A tryptophan on a surface loop was the landmark of this site on a YubB ferredoxin-like domain-containing protein from Sphingopyxis. Around it lay a second tryptophan, a stretch of strands and many acidic side chains. The structures and binding effects that follow may be plausible, but all were computed and none was measured.

The target sequence: MADRVSVSFTLGGTLSPDAWLELAAVIAAEGLSIEWDGPSFEPSHRRPGDALELFANEVAWGKVEPLETFCQEHGLPYRFWAGGFFAEWSAERIVYRGGGTPDSFIADESDRVLIDRHEIVRRGNIGAILGYFDEAEFTVPPLAVAGDPDLAIRVGEQEAAHG

The starting binder, a helical miniprotein of 82 residues: SIAKVVEFYREQRRYVEELYAEKGASDEVRQQLEDFDREYASMLARIRANEGDPAKVREDRMYLFHVIRQRFRAIQFAARRQ

Folding the sequences together gives this model.
Amino acid sequence: MADRVSVSFTLGGTLSPDAWLELAAVIAAEGLSIEWDGPSFEPSHRRPGDALELFANEVAWGKVEPLETFCQEHGLPYRFWAGGFFAEWSAERIVYRGGGTPDSFIADESDRVLIDRHEIVRRGNIGAILGYFDEAEFTVPPLAVAGDPDLAIRVGEQEAAHG
Amino acid sequence: SIAKVVEFYREQRRYVEELYAEKGASDEVRQQLEDFDREYASMLARIRANEGDPAKVREDRMYLFHVIRQRFRAIQFAARRQ
Repeated sequence: MADRVSVSFTLGGTLSPDAWLELAAVIAAEGLSIEWDGPSFEPSHRRPGDALELFANEVAWGKVEPLETFCQEHGLPYRFWAGGFFAEWSAERIVYRGGGTPDSFIADESDRVLIDRHEIVRRGNIGAILGYFDEAEFTVPPLAVAGDPDLAIRVGEQEAAHG
Repeated sequence: SIAKVVEFYREQRRYVEELYAEKGASDEVRQQLEDFDREYASMLARIRANEGDPAKVREDRMYLFHVIRQRFRAIQFAARRQ
């Protein structure tokens, strides 16, 4: 009965190595990958210094609740897009800044944020309406795991070796 | 369709009920569910009352889907934290 849509999910923040392995298992169980239709997720797919960007097709209702739950329990910020289902519902962007309740926004199939007339009426003035779009903007920080190399030091070491 | 929205609402409600099946709902979760049940019923009734305007029905139905998703995300968060 559930209709299936695509999902793009980006997460960041800081984790212990043990929590990272738990996260990697959740990602794999949800069928997410570092590319569309990509290989089963493995911990080595993470690049230190980057946010972790994940993709899946054919996700029931566009829901990845176990991953959202993990992130919320560990304070991991995320932003994800869930595709619309033709003629039934619009795509959505969901933003979680690492605390509180996640926020949802209507989006198009290219992850551009859109506003429904009901939301315009509820907000009531142009400043509040523009605020809706500001609330939807969020750059996910890099995902860091304790024990990652210091990227600034690695760059300096490479320059010294050439020196 | 209206049937798809109703199916989604029922699925989301069932999921929340499963989250608290052993402990029962806190007063906060119970109140949020009751408040949304009333809001949902009101929005759905308005959609049905406008069946003569297909564009309005489509617009309001799609917005109701968004509201269901948004509200149950908040209720699920509250249920997990009780």

The binder's first helix met that tryptophan, target W61, through K4, E7 and F8. Its third helix made most of the other contacts, running from target H118 across the strands to target T69. Each design was made from the template, meaning the best binder so far, and compared with it.

Computationally, the binder carrying F65Q and R69Q bound less well than the template. No reliable pose emerged, so only the old contacts offered clues. Binder F65 had rested against target W61 and W89, while R69 had formed a salt bridge with target E92 and hydrogen bonds to the backbone of W61 and G62. Glutamine supplies neither a ring nor a charge, and either loss could have mattered.

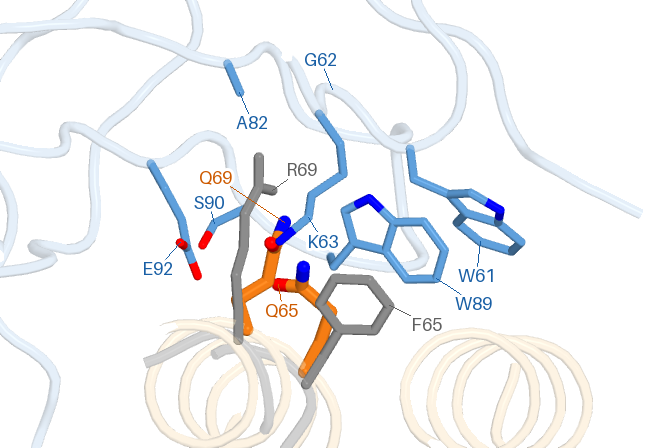
R69Q and F65Q near target W61, W89 and E92, with old side chains in gray, new ones in orange and target residues in blue. The close-ups each come from a single predicted structure, whose polar contacts are dashed; the text goes by what most predictions agree on, which may be fewer bonds.

F8L, Y63R and F77K were predicted to make a far poorer binder, again without a dependable pose. Three aromatic contacts were edited at once: F8 with target W61, Y63 with target D116 and H118, and F77 with target G100. The damage could not be assigned to any one.

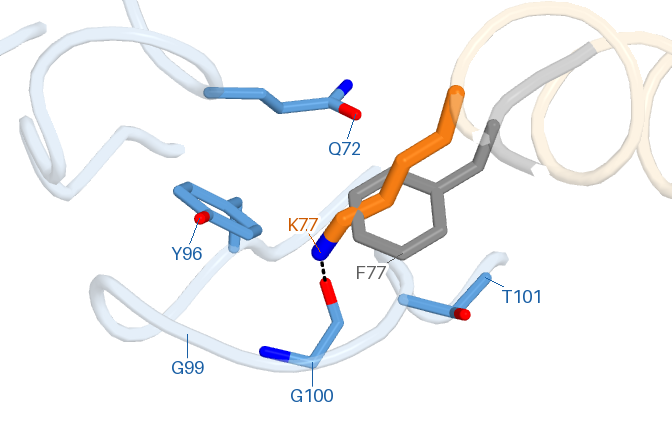
F77K beside target Q72, Y96 and G100.

Modelled binding after Q12E and H66F was stronger. On the first helix, a hydrogen bond to target K63 became a salt bridge, although E12 also sat near the like charge of target E65. On the third, F66 gave up histidine's hydrogen bond to target E92 but still lay against S104, F105 and I106, a patch that plausibly suits a nonpolar ring. Both edits entered the template.

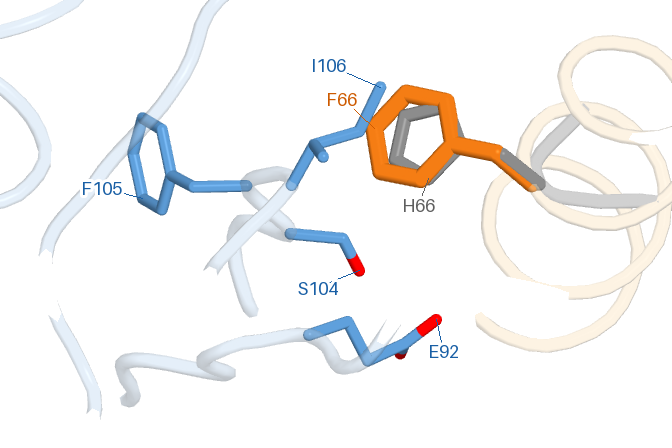
H66F among target E92, S104, F105 and I106.

Set against the new template, F66L came out weaker in the prediction. Leucine reached only target I106, where phenylalanine had also covered S104 and F105, and binder R73 lost a hydrogen bond to S104. Being hydrophobic was apparently not enough without the breadth of a ring.

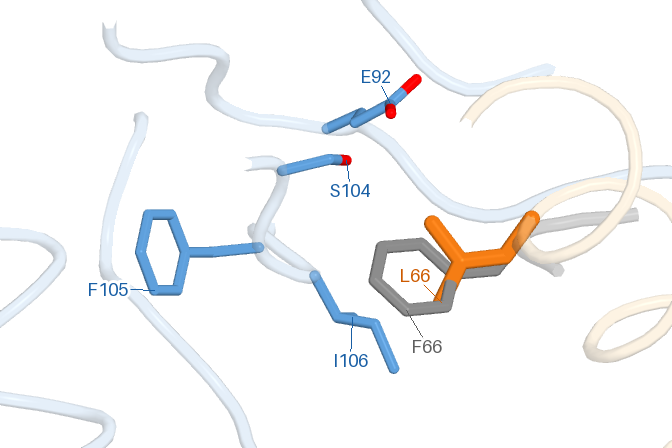
F66L with target S104, F105 and I106.

Given E12L, Y63F and R73L, the model expected greatly diminished binding, and it could not place the binder with confidence. Binder E12 had paired with target K63, and R73 with both target E68 and E92. Removing those charges seems a likelier cause than trimming the hydroxyl from Y63, though the edits were not separated.

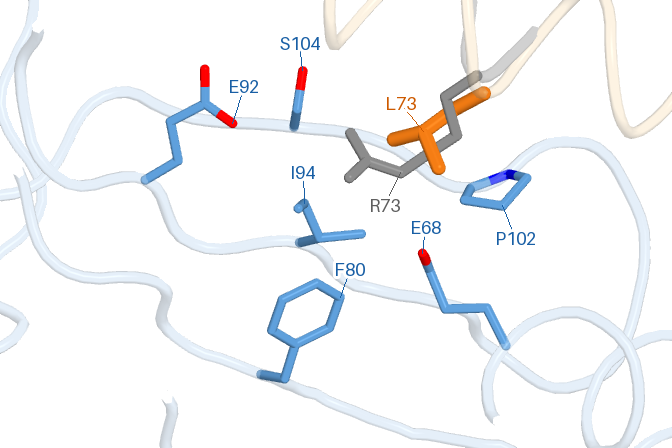
R73L near target E68, E92, I94 and P102.

The design with E7Q and F66H compared unfavorably with the template in computed binding. Q7 stayed on target W61 and added a hydrogen bond to the backbone of M1. H66 touched the same strand residues as phenylalanine, but elsewhere binder Q76 lost its hydrogen bond to target E65. The result fitted a preference for a less polar ring at 66, without excluding an effect of E7Q.

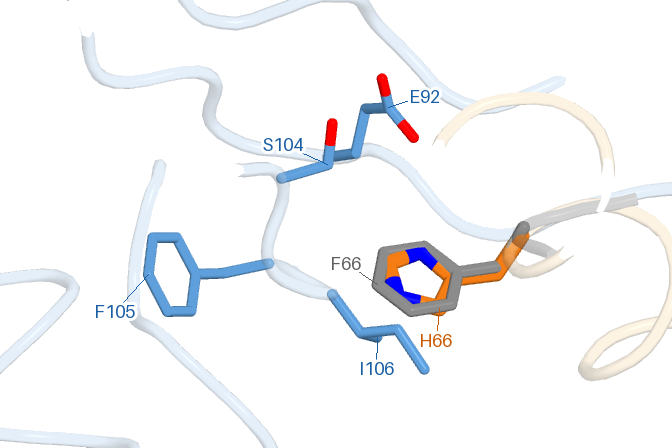
F66H against target S104, F105 and I106.

K23R with F77W was predicted to leave binding essentially unchanged. R23 turned a glancing contact with target E73 into a salt bridge. W77 kept phenylalanine's contacts with target Q72, G100, T101 and P102 and added a hydrogen bond to the G100 backbone. Polar bonds near solvent often do little more than replace water, which may explain the tie. Neither edit was kept.

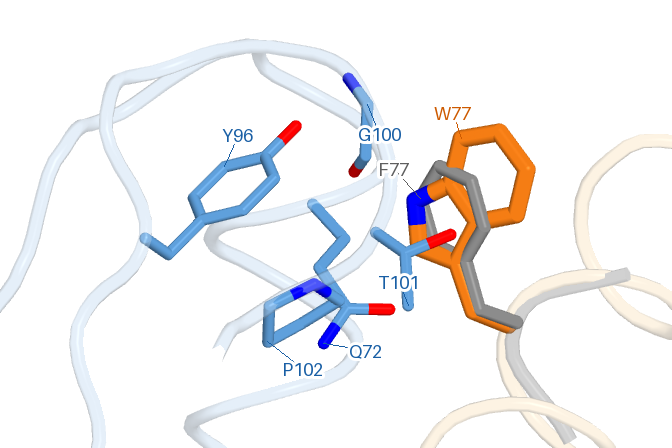
F77W alongside target Q72, G100, T101 and P102.

After F65Y, F77W and R80Y, predicted binding was weaker. Y65 lost touch with target W61, and W77 with target P102. Y80 merely grazed target E73, whereas arginine had hydrogen-bonded to T69. Since F77W had been tolerated in the previous design, suspicion fell mainly on the two tyrosines.

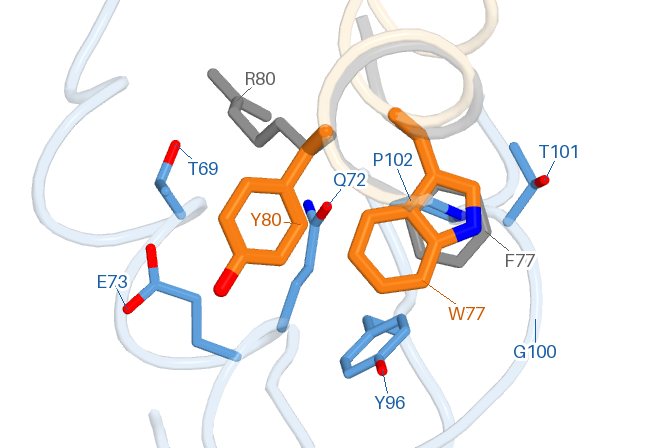
F77W and R80Y near target T69, Q72, E73 and G100.

E59D and the template were about equivalent in the model. The shorter acid lost the salt bridge to target R117, but also escaped the nearby negative charge of target D116. The two effects may have cancelled, and E59 stayed.

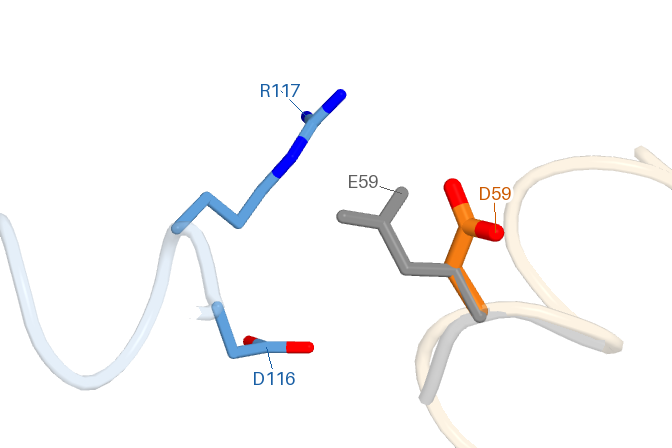
E59D beside target D116 and R117.

With E59F and D60P, the expected binding was diminished. Neither new residue held a steady contact, so the R117 salt bridge went, along with the hydrogen bond from binder D60 to target H118. Losing the bridge had been harmless with E59D, which pointed toward D60P, especially as proline can disrupt a helix. An exposed phenylalanine might also have contributed.

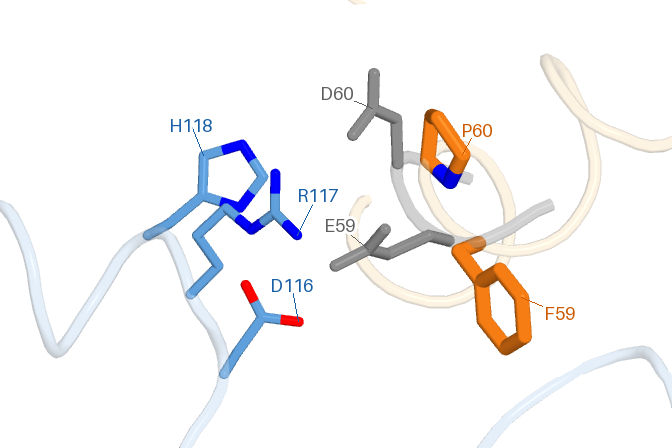
E59F and D60P facing target D116, R117 and H118.

In the calculation, the binder carrying R81Q bound comparably to the template and did not replace it. Arginine's hydrogen bond to the backbone of target Q72 disappeared, and glutamine found no lasting partner. That bond, at the tip of the third helix, seemed dispensable.

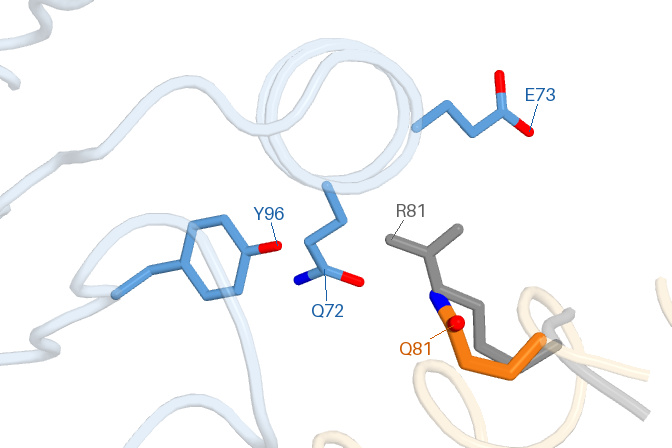
R81Q near target Q72, E73 and Y96.

S1G together with R81Q was predicted to give much the same binder. Glycine brushed target E88 as lightly as serine had, and Q81 again let go of target Q72. Neither terminal side chain appeared to contribute much, and the template stood.

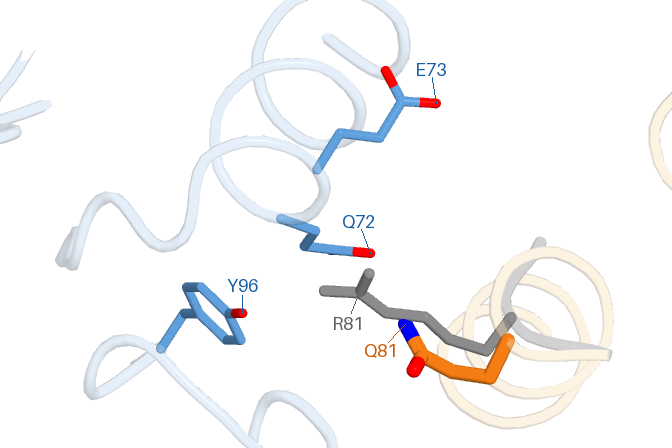
R81Q with neighboring target residues Q72, E73 and Y96.

Computed binding after R58F, M62F and F77I was stronger. The clearest gain in contact came at 62, where methionine had touched target E88 and W89, and phenylalanine also reached A87 and S90. F58 only skimmed target A87, as arginine had, while I77 kept target Q72, T101 and P102 but released G100. Better coverage of the loop around W89 was a reasonable explanation, though no design isolated it. All three edits were carried forward.

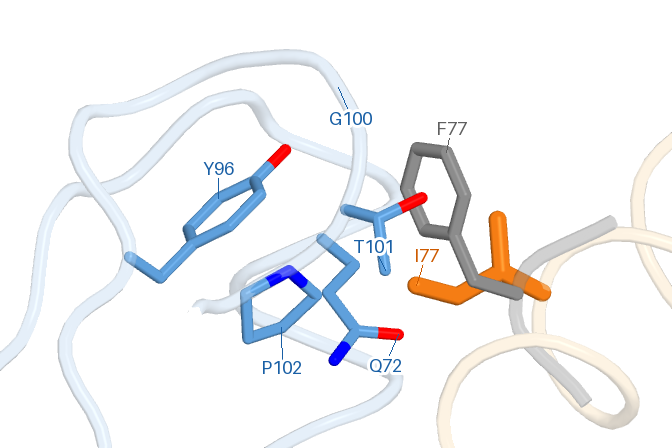
F77I near target Q72, T101 and P102.

F8Y plus Y63K, measured against this template only in the model, was weaker. Y8 remained on target W61. K63 of the binder gained a salt bridge to target D116 but gave up tyrosine's contact with H118, and binder E59 and D60 lost their bonds to target R117 and H118. One new charge pair may have been poor compensation for unsettling that corner.

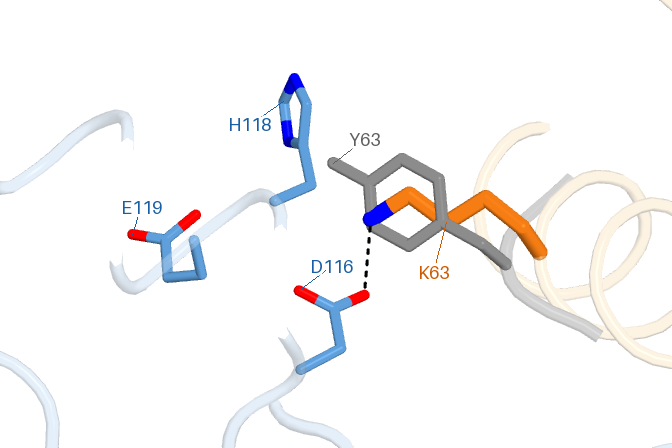
Y63K beside target D116, H118 and E119.

Given K4E, F66N and R80H, the model expected sharply diminished binding and found no trustworthy pose. Binder K4 had paired with target D3 and lain against W61 and E88, so an acid there would probably be repelled. The design also removed the ring on the strands and the arginine that bonded to target T69 and Q72, leaving several possible causes.

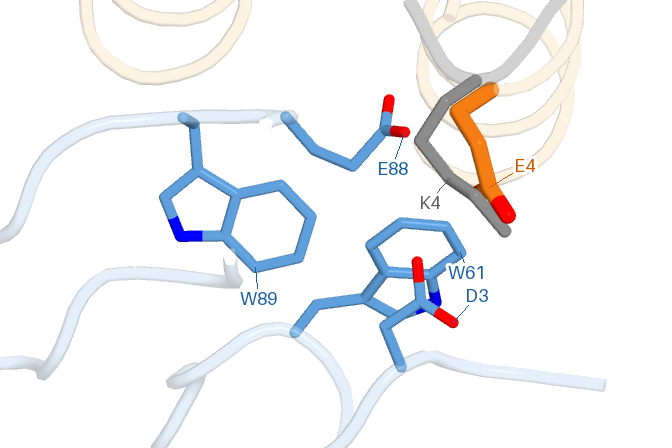
K4E among target D3, W61, E88 and W89.

The binder with R61Y and F66N bound far less well than the template, by prediction. Y61 still touched target E88, but without arginine's salt bridge to it or hydrogen bond to the A87 backbone. N66 left the strand patch and made only faint contact with target W89 and S90. Small, polar asparagine presumably could not cover what phenylalanine had, though the lost arginine may have shared the blame.

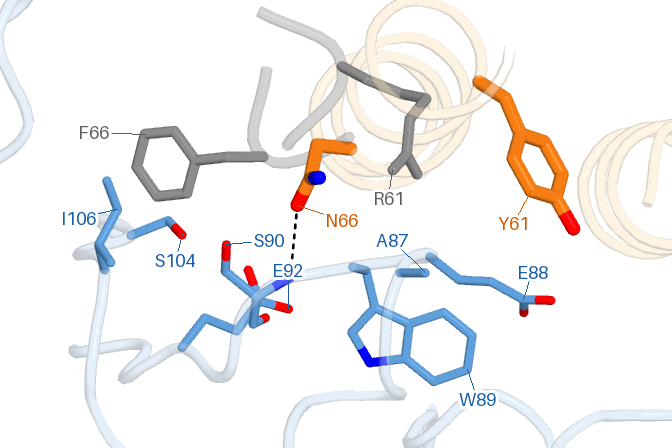
F66N and R61Y near target A87, E88, W89, S104 and I106.

Q76K was predicted to make a better binder, and it was kept. Glutamine's hydrogen bond to target E65 became a salt bridge, which apparently outweighed the positive charge of target K63 nearby. Binder E12 also sat near both residues, so lysine may have helped balance that cluster of charges. Here the gain belonged to a single edit.

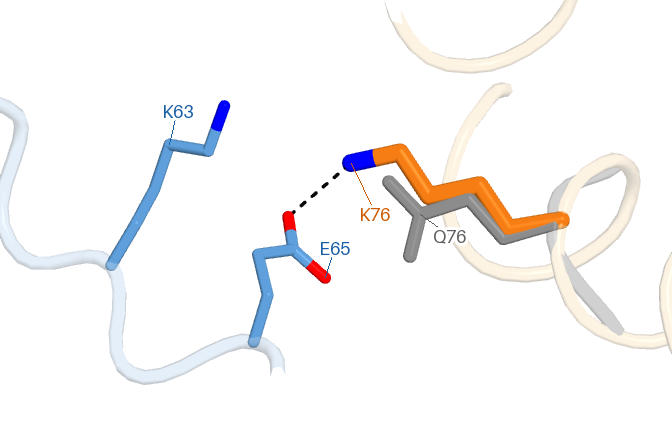
Q76K with target K63 and E65.

The best design overall carried Q12E, R58F, M62F, H66F, Q76K and F77I. It had a confidently modelled interface and was predicted to bind far better than the starting binder.

Its sequence: SIAKVVEFYREERRYVEELYAEKGASDEVRQQLEDFDREYASMLARIRANEGDPAKVFEDRFYLFFVIRQRFRAIKIAARRQ

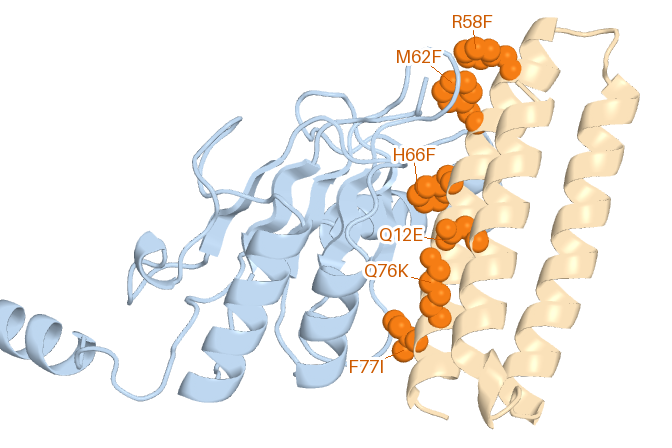
The whole final complex, with the target in pale blue, the binder in pale orange and side chains that differ from the start as orange spheres.

For this target, the predictions favored an aromatic center on the third helix. The best-supported choice was phenylalanine at binder position 66, over target S104, F105 and I106, where leucine, histidine and asparagine all appeared in poorer designs. Around it, they favored F62 on the W89 loop, F65 against both tryptophans, F8 on W61 and Y63 by H118, although these were only ever edited in combination.

Around the rings, the predictions favored complementary charge, most directly with K76 facing target E65. Grouped edits also supported binder K4 for target D3, R61 for E88, R69 and R73 for E92 and E68, and E12 for K63, along with D60 and R80 as hydrogen-bond partners for H118 and T69. There was more freedom at binder positions 1 and 81, in the length of the acid at 59, and among hydrophobic side chains at 77. What they argued against was shrinking the central rings or making them polar, removing or reversing paired charges, putting proline at 60, and assuming that every extra salt bridge would help.